# Substitutions in a minibinder against a Cyclobacteriaceae adhesin domain-containing protein

The starting design is a helical minibinder of 69 residues, modelled against an adhesin domain-containing protein from Cyclobacteriaceae. Its third helix lies across target strands and loops rich in serine and glycine.

Target sequence: MKDSTINFIAFSFLLFFASVQQVSAKVFADPYLTKEFTLNGKGNLDVETSGASIAVTGVSGNQVLVEMYVKRNGKTIESSDPEVEEFLEAYDLDISKSGNTISVKVKKKSSSIWRRGNNLNLSFKVQVPTDISSDFQSSGGSISMSGLAGDQRIATSGGSIRIENASGTVVSKSSGGSFSLNDFDGEVDIQTSGGSVKIDGLEGELKINTSGGSVTLEDISGSIDANTSGGSIRAKLLGVDDDLSFRSSGGSISAIVPSGLGLDLDLRGGRVNSKFVNFDGEVKKDMIVGKMNGGGYLLSMQSSGGSINLEFMD

Starting design: DYTDIVEQFWKDFKEAETPEEAIEVARRFLQRVRAREDEPTPDEQEMIDNVIGNLLNAFPEPILALLRQ

The two are predicted to dock like this:
């Protein structure tokens, strides 16, 4: 006479599951527009925007999925919302395929309606085959890339750029906005006038030129050539297996590297601070030049007005 | 928080009567974002970037000058 307890538990589980499904269905609005394409072999993604946000994710297979959302203050709104039709009238949209190239083009027709101002924006989610190259030209909006293997070119006037879990090459040119890169294998070249640069996890070659932005570098294996005019440079490195060059005109430069490395040092600044052993060379308040532990790869840290700080970790 | 800064921007931007007033609203927005010590969340960053995109579409050269500061 205990079999009724088992049936009761199963019935309660089904009711709970149905309740969860109802709540989940109310959390997300559908995309305004969805397009699908098929690529043959390595493809290209060509993106031109006038302030739309784009998130690109690499997936297995040969399919491309492009979803467009209309957002108000970061929240997706329904396509039936009466403001959506008026908002979209300001844009020309071209989401198409030609050969093995997918184009996502968003051009705002006119700037003459600035006084009406609105808090709506376009947001794209794009799934592509992992093996892809892209070319982004944007006047603003967020750019995000994850899981791509190929050559990525980004030119933007503003907005943030985020790249993660990727390989190949990245060339980025910006007037402002932040650049963030995590877990990358390959070559990275960043030019910006004012944005900050944050790199965490890179194996390969890194080149940075900025006029005013700060540079933060962590867990880089390979060569670094980082220059800023007004910003600070901060680096924490798990090894030195190629030449490293850090330059600023007005900012401080700080680096932490493993103890016990053989390095050629060229440290120059308003004040140079380091504690080291087994060193052969010149030590002054504003200059340390010589060989540590018999020498090796060059570590150059140079600032005209800022402090130079070199620390060691076990 | 960053959401409040973005919401205040849109309120002020809608009330601007001249291009010069709108550019001053943009300057104050950028100053307030830059003055924050905390990092925006991804959603907050998207809202900030969309404001910058709209500003660049409306006033390319003045906004580029502000971004380069």
């Amino acid at each position: 006479m205990k079999d009724s307890t088992i049936n009761f538990i199963a019935f309660s589980f089904l009711l709970f599951f149905a309740s969860v499904q109802q709540v989940s269905a109310k959390v997300f609005a559908d995309p305004y527009l969805t397009k699908e394409f098929t690529l043959n072999g390595k493809g290209n993604l060509d993106v031109e925007t006038s302030g739309a946000s784009i998130a690109v994710t690499g997936v297995s297979g040969n399919q491309v999925l492009v979803e467009m959302y209309v957002k108000r203050n970061g929240k997706t709104i329904e396509s039936s919302d009466p403001e959506v039709e008026e908002f979209l009238e300001a844009y020309d949209l071209d989401i198409s395929k030609s050969g093995n190239t997918i184009s996502v083009k968003v051009k705002k027709k006119s700037s003459s309606i600035w006084r009406r101002g609105n808090n709506l924006n376009l947001s794209f989610k794009v799934q592509v085959p992992t093996d892809i190259s892209s070319d982004f030209q944007s006047s603003g909006g967020s750019i995000s890339m994850s899981g791509l293997a190929g050559d990525q070119r980004i030119a933007t006037s503003g907005g943030s750029i985020r790249i993660e879990n990727a390989s190949g090459t990245v060339v980025s040119k910006s007037s402002g906005g932040s650049f963030s890169l995590n877990d990358f294998d390959g070559e990275v070249d960043i030019q910006t006038s004012g944005g900050s640069v944050k790199i965490d996890g890179l194996e390969g070659e890194l080149k940075i030129n900025t006029s005013g932005g700060s540079v933060t570098l962590e867990d880089i294996s390979g060569s670094i050539d980082a220059n800023t005019s007004g910003g600070s440079i901060r680096a924490k490195l798990l090894g030195v297996d190629d030449d490293l060059s850090f330059r600023s005109s007005g900012g401080s430069i700080s680096a932490i590297v493993p103890s016990g490395l053989g390095l050629d040092l060229d440290l120059r600044g308003g004040r140079v601070n380091s504690k080291f052993v087994n060193f052969d060379g010149e030590v002054k308040k504003d200059m340390i030049v010589g060989k540590m532990n018999g020498g090796g790869y060059l570590l150059s840290m140079q600032s005209s007005g800022g402090s130079i700080n070199l620390e060691f970790m076990d | 928080d960053y959401t409040d800064i973005v919401e205040q921007f849109w309120k002020d931007f809608k009330e601007a009567e001249t291009p010069e007033e709108a550019i001053e609203v943009a300057r104050r927005f950028l100053q307030r974002v830059r003055a924050r010590e905390d990092e925006p969340t991804p959603d907050e960053q998207e809202m900030i970037d969309n404001v910058i995109g709209n500003l660049l579409n409306a006033f390319p050269e003045p906004i580029l000058a502000l971004l380069r500061q």

On that helix, Glu46 forms a salt bridge with target Lys71, Asp49 sits among target Gly141, Ser142, Gly159 and Ser160, and Asn57 hydrogen-bonds to target Ser139. Binder Phe13, Pro19, Ala22, Ala58 and Phe59 gather around target Trp114. All structures and outcomes here are computed, not measured. Each trial modifies the working design, meaning the best design so far.

1. Pro19 to Leu and Asp49 to Leu are made together. Pro19 rests against target Trp114, while Asp49 hydrogen-bonds to target Gly141, Ser142 and Ser160. With both leucines, the binder likely ranks far below the starting design, which is retained. The variant cannot be placed reliably on the target. Leucine cannot reproduce the aspartate's side-chain hydrogen bonds, a plausible cause, although losing the proline may also matter.

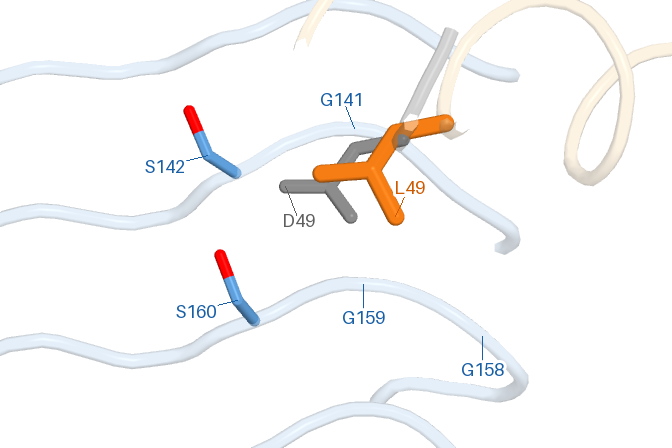
Asp49 to Leu, with the old side chain in gray, the new one in orange, and target Gly141, Ser142, Gly158, Gly159 and Ser160 in blue. Throughout, dashed lines are the polar contacts of just the one model drawn; the text goes by what most predictions agree on, which may be fewer bonds.

2. Phe13 to Tyr alters a neighbor of target Trp114, and Asp49 to Gln alters the partner of target Ser142 and Ser160. The substitutions are predicted to reduce affinity and are dropped. The binder shifts, and Tyr13 hydrogen-bonds to target Trp114. Gln49 still bonds to target Ser160, but the bonds to Gly141 and Ser142 disappear, suggesting that a longer, neutral side chain fits these loops less well.

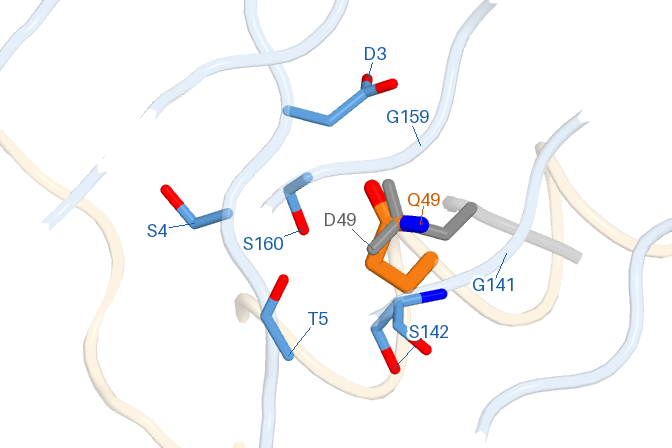
Asp49 to Gln, with target Gly141, Ser142, Gly159 and Ser160 among the residues drawn.

3. Leu56 to Val is paired with Asn57 to Asp. Leu56 touches target Ser157; Asn57 lies against target Lys108 and hydrogen-bonds to Ser139 and the Ser50 backbone. In simulations of the complex, the variant is predicted to bind more favorably, and it becomes the working design. Val56 contacts both target Ser139 and Ser157, while Asp57 keeps only the bond to Ser139. The compact valine may sit better on these serines, or the new negative charge may suit nearby target Lys108; the trial does not separate the two.

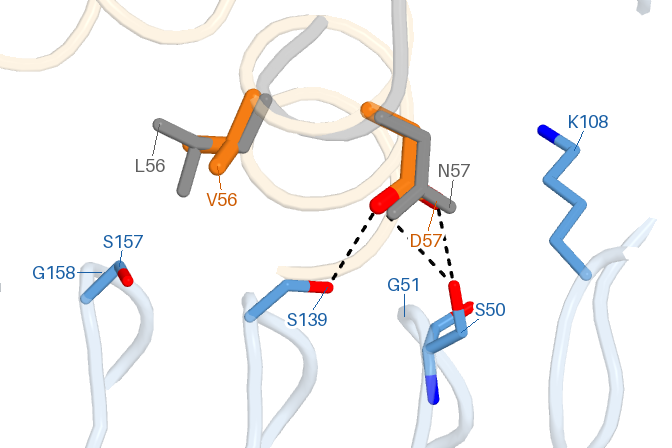
Asn57 to Asp and Leu56 to Val, beside target Ser50, Lys108, Ser139 and Ser157.

4. Glu7 to Asn and Phe13 to Ile both fall in the first helix. Glu7 has no stable partner, and Phe13 leans on target Trp114. With these substitutions, the binder likely ranks above the working design, and both are carried forward. Ile13 maintains the tryptophan contact, Asn7 grazes target Asn73 and Asn119, and binder Trp10 leaves target Gly117. An aliphatic side chain seems sufficient beside the tryptophan, though either substitution could supply the gain.

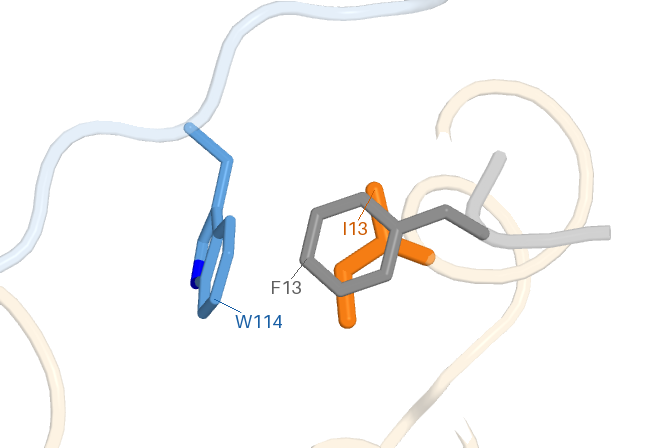
Phe13 to Ile, beside target Trp114.

5. Ile52 to Leu accompanies Phe59 to Asn. Ile52 covers target Gly158, and Phe59 lies against target Trp114. The pair is expected to reduce affinity sharply and is discarded. Leu52 preserves the glycine contact, but Asn59 hardly reaches the tryptophan. Losing aromatic contact with the indole ring is a likely cost, and the altered branching at position 52 may add to it.

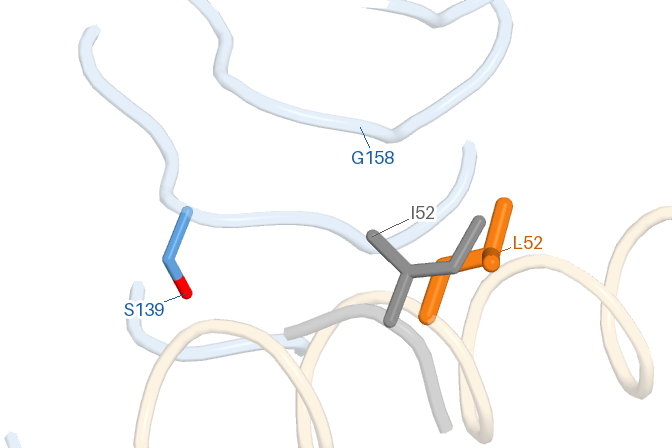
Ile52 to Leu, near target Ser139 and Gly158.

6. Ile52 to Ala, made alone, shortens the side chain over target Gly158. This variant is predicted to bind less favorably than the working design, so isoleucine stays. Ala52 only brushes the glycine. Because glycine has no side chain, the binder probably has to supply the bulk that closes this gap.

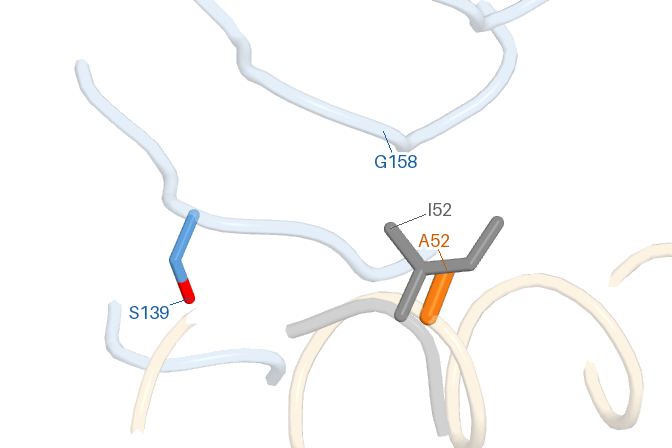
Ile52 to Ala, near target Ser139 and Gly158.

7. Trp10 to Ile is combined with Asp49 to Arg. Trp10 rests on target Asn118 and Asn119, and Asp49 bonds to target Gly141, Ser142 and Ser160. With this pair, the binder likely ranks far below the working design, and neither substitution is kept. No dependable binding arrangement emerges. A long, positive arginine is plausibly a poor match for a site that donates hydrogen bonds to aspartate, though the smaller residue at position 10 may share responsibility.

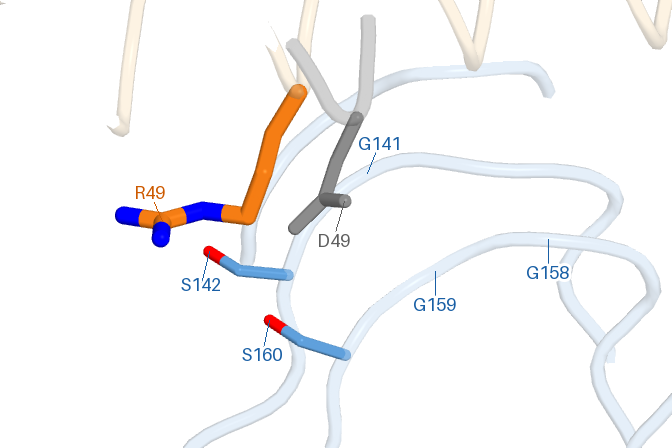
Asp49 to Arg, with target Gly141, Ser142, Gly158, Gly159 and Ser160.

8. Gly53 to Tyr comes with Arg68 to His. The Gly53 backbone hydrogen-bonds to target Ser139, and Arg68 touches target Ser193. The substitutions lower predicted affinity and are set aside. Tyr53 reaches target Ser50, Gly51, Lys108, Ser139 and Gly140, and His68 bonds to the backbone of target Ser175. However, the binder moves: Asp49 loses its backbone bond to target Gly141, Ile52 leaves target Gly158, and Val56 leaves target Ser139. The ring may wedge the helix out of position, costing more than it adds.

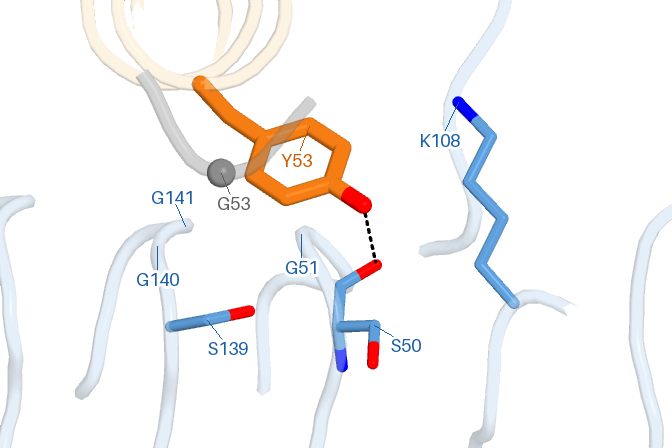
Gly53 to Tyr, among target Ser50, Gly51, Lys108, Ser139, Gly140 and Gly141.

9. Asp43 to Glu and Leu67 to Val change two lightly engaged residues. Asp43 skims target Lys71 and Gly74, and Leu67 skims the target loops bearing Ser157, Ser175 and Gly194. In the modelled complex, the variant is expected to bind less favorably, leaving the working design unchanged. Val67 settles against target Ser175 and Gly176, whereas Glu43 has no lasting contact. The longer acid may be less well placed near the lysine, but its effect is not isolated.

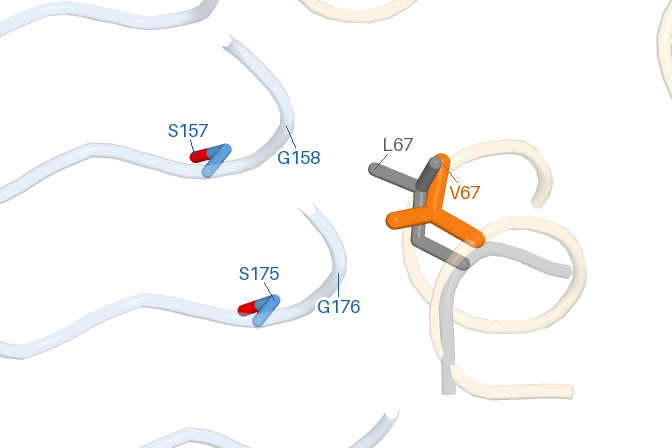
Leu67 to Val, with target Ser157, Gly158, Ser175 and Gly176.

10. Asp43 to Gln changes only the residue at the edge of target Lys71 and Gly74. With glutamine, the binder likely ranks below the working design, and aspartate remains. Gln43 finds no persistent partner. Lost attraction to the lysine may contribute, but glutamate also lost contact while keeping its charge, so length probably matters too.

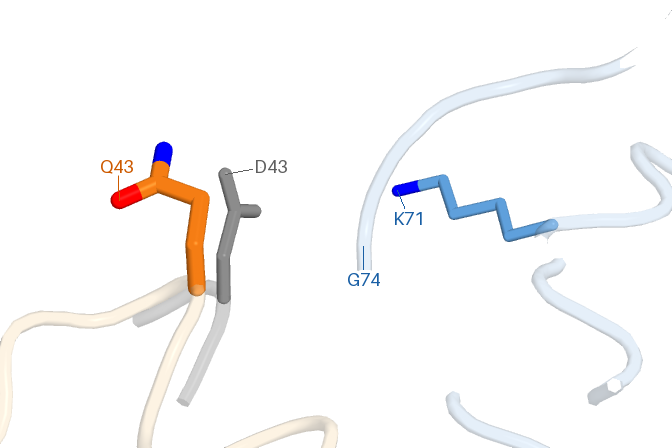
Asp43 to Gln, near target Lys71 and Gly74.

11. Ile52 to Phe introduces an aromatic ring where isoleucine meets target Gly158. The substitution greatly reduces computed affinity and is rejected. Phe52 makes no consistent target contact, and binder Val56 parts from target Ser139. Taken with the alanine result, this suggests a space suited to a medium-sized side chain.

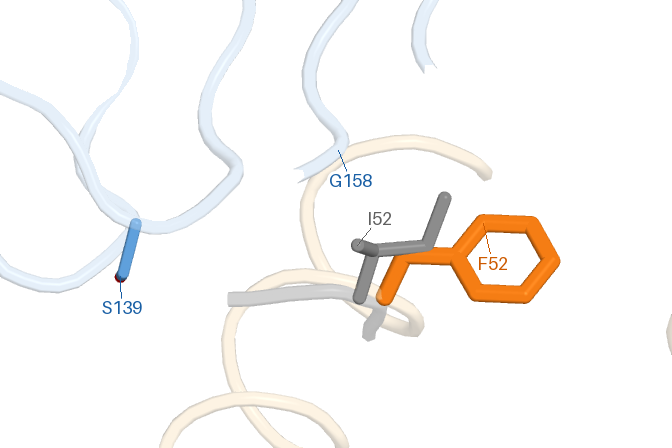
Ile52 to Phe, near target Ser139 and Gly158.

12. Asp57 to Tyr is tested with Phe59 to Asn. Asp57 hydrogen-bonds to target Ser139, and Phe59 adjoins target Trp114. The variant is predicted to bind far less favorably than the working design and is not adopted. Tyr57 contacts target Ser50, Lys108 and Ser111 and bonds to the Lys108 backbone, but the Ser139 bond is gone, and Asn59 is disengaged. Both variants carrying Asn59 fare badly, which implicates the loss of phenylalanine without proving it responsible.

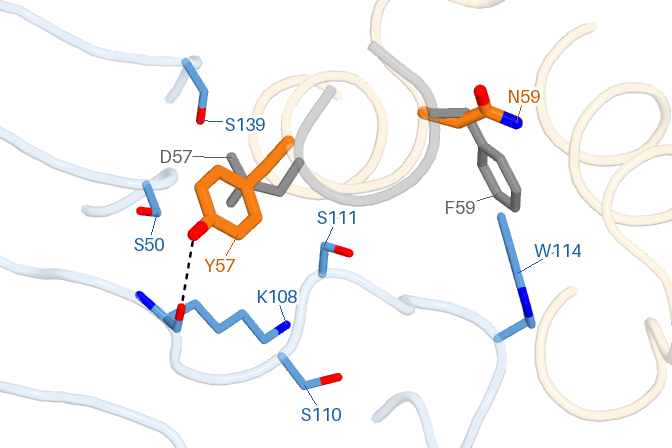
Asp57 to Tyr and Phe59 to Asn, with target Ser50, Lys108, Ser111, Trp114 and Ser139.

13. Trp10 to Thr and Asp49 to Ser shrink two side chains, the first against target Asn118 and Asn119, the second among target Gly141, Ser142, Gly159 and Ser160. With both, the binder likely ranks far below the working design, which stands. Thr10 loses hold of the target. Ser49 retains bonds to target Gly141 and Ser160 but no longer reaches Ser142 or Gly159. Serine appears to be only a partial substitute for aspartate, and the missing tryptophan surface may also be costly.

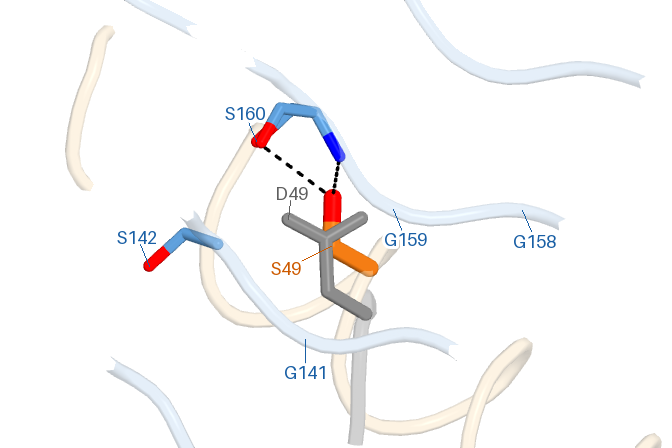
Asp49 to Ser, with target Gly141, Ser142, Gly158, Gly159 and Ser160.

14. Gln45 to Asn is joined by Glu46 to Thr. Gln45 touches target Ser160, while Glu46 forms the salt bridge with target Lys71 and hydrogen-bonds to target Ser53 and Ser123. The substitutions are predicted to weaken binding greatly and are dropped. Asn45 gains a hydrogen bond to target Ser160, but Thr46 makes only glancing contacts. Short, neutral threonine cannot sustain the glutamate's network, which is the likelier source of the loss.

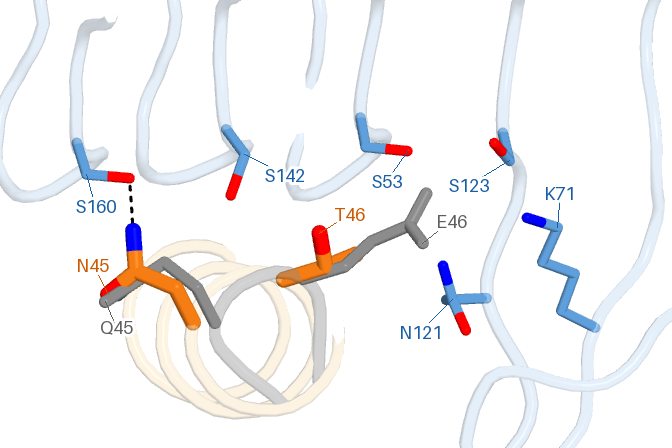
Glu46 to Thr and Gln45 to Asn, with target Ser53, Lys71, Ser123 and Ser160.

15. Met47 to Gln replaces a side chain lying against target Asn73 and Asn119. In the simulated complex, the variant is predicted to bind more favorably, and it becomes the working design. Gln47 keeps both contacts, adds target Gly74 and hydrogen-bonds to Asn119. Binder Thr3 now meets target Asn73, and binder Asp43 forms a salt bridge with target Lys71. An amide of similar length to methionine probably suits this polar patch because it can both donate and accept hydrogen bonds.

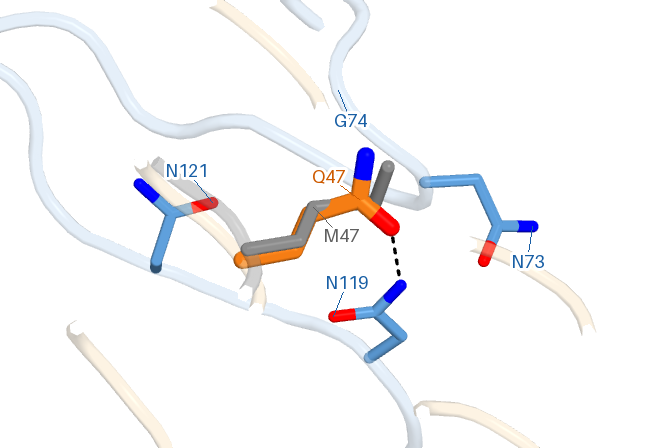
Met47 to Gln, among target Asn73, Gly74, Asn119 and Asn121.

16. Thr3 to Tyr and Arg68 to Lys alter residues touching target Asn73 and Ser193, respectively. With these substitutions, the binder likely ranks below the working design, and neither is retained. Both new residues keep those partners, but binder Val6 loses target Asn119, and binder Gln47 loses its Gly74 contact and its bond to Asn119. The cost may therefore be indirect, perhaps because the larger tyrosine disturbs the neighboring patch.

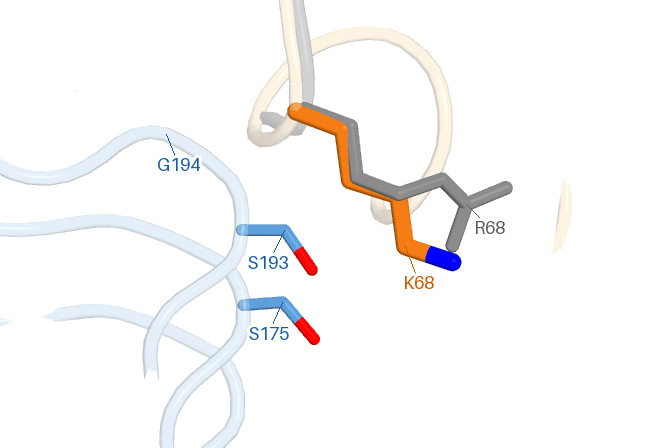
Arg68 to Lys, near target Ser175, Ser193 and Gly194.

17. Val56 to Gln changes the residue seated on target Ser139 and Ser157. The substitution is expected to reduce affinity substantially, so valine stays. Gln56 retains both contacts and even adds a hydrogen bond to target Ser157, so the contacts do not explain the result. One possibility is that confining a flexible, polar side chain costs more than the bond returns.

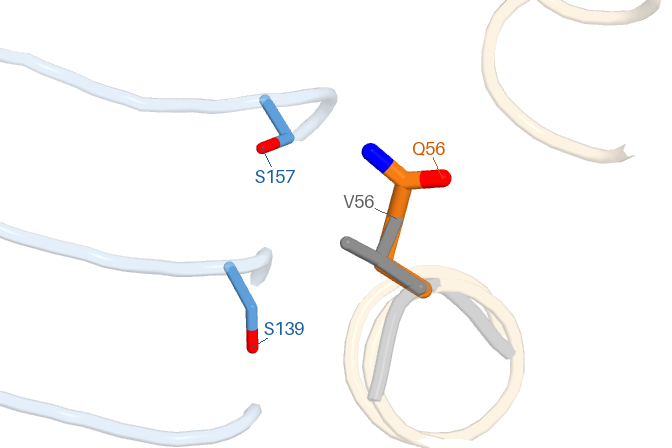
Val56 to Gln, beside target Ser139 and Ser157.

The best design overall comes from trial 15 and carries Glu7 to Asn, Phe13 to Ile, Met47 to Gln, Leu56 to Val and Asn57 to Asp. It is predicted to bind far better than the starting design, and its interface is modelled with confidence.

Final design: DYTDIVNQFWKDIKEAETPEEAIEVARRFLQRVRAREDEPTPDEQEQIDNVIGNLVDAFPEPILALLRQ

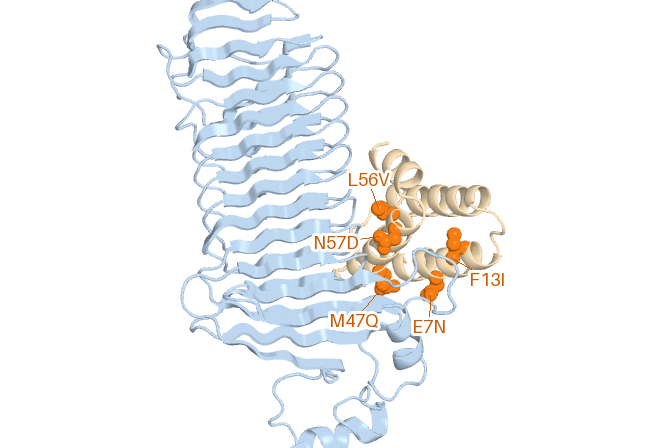
The whole final complex, with the target in pale blue, the binder in pale orange and the side chains that differ from the start as orange spheres.

The predictions favor a third helix that lies close to the target and matches its polar groups. Binder Asp49 bonds to target Gly141, Ser142 and Ser160, Asp43 and Glu46 pair with target Lys71, Gln47 bonds to target Asn119, and Asp57 bonds to target Ser50 and Ser139. Every variant lacking Asp49 ranks lower, although each also carries a second substitution. Between these polar residues, the models prefer isoleucine at binder position 52, glycine at 53 and valine at 56. The target loop from Ile113 to Asn119 appears to want hydrophobic partners, supplied by binder Trp10, Ile13 and Phe59, though that evidence also comes from paired substitutions.

The predictions argue against replacing the acids at binder positions 43, 46 and 49, placing aromatic rings at 52 or 53, trimming 52 to alanine, putting glutamine at 56, or exchanging the rings at 10 and 59 for small polar groups. On this surface, an added contact seems worth little if it displaces the ones already in place.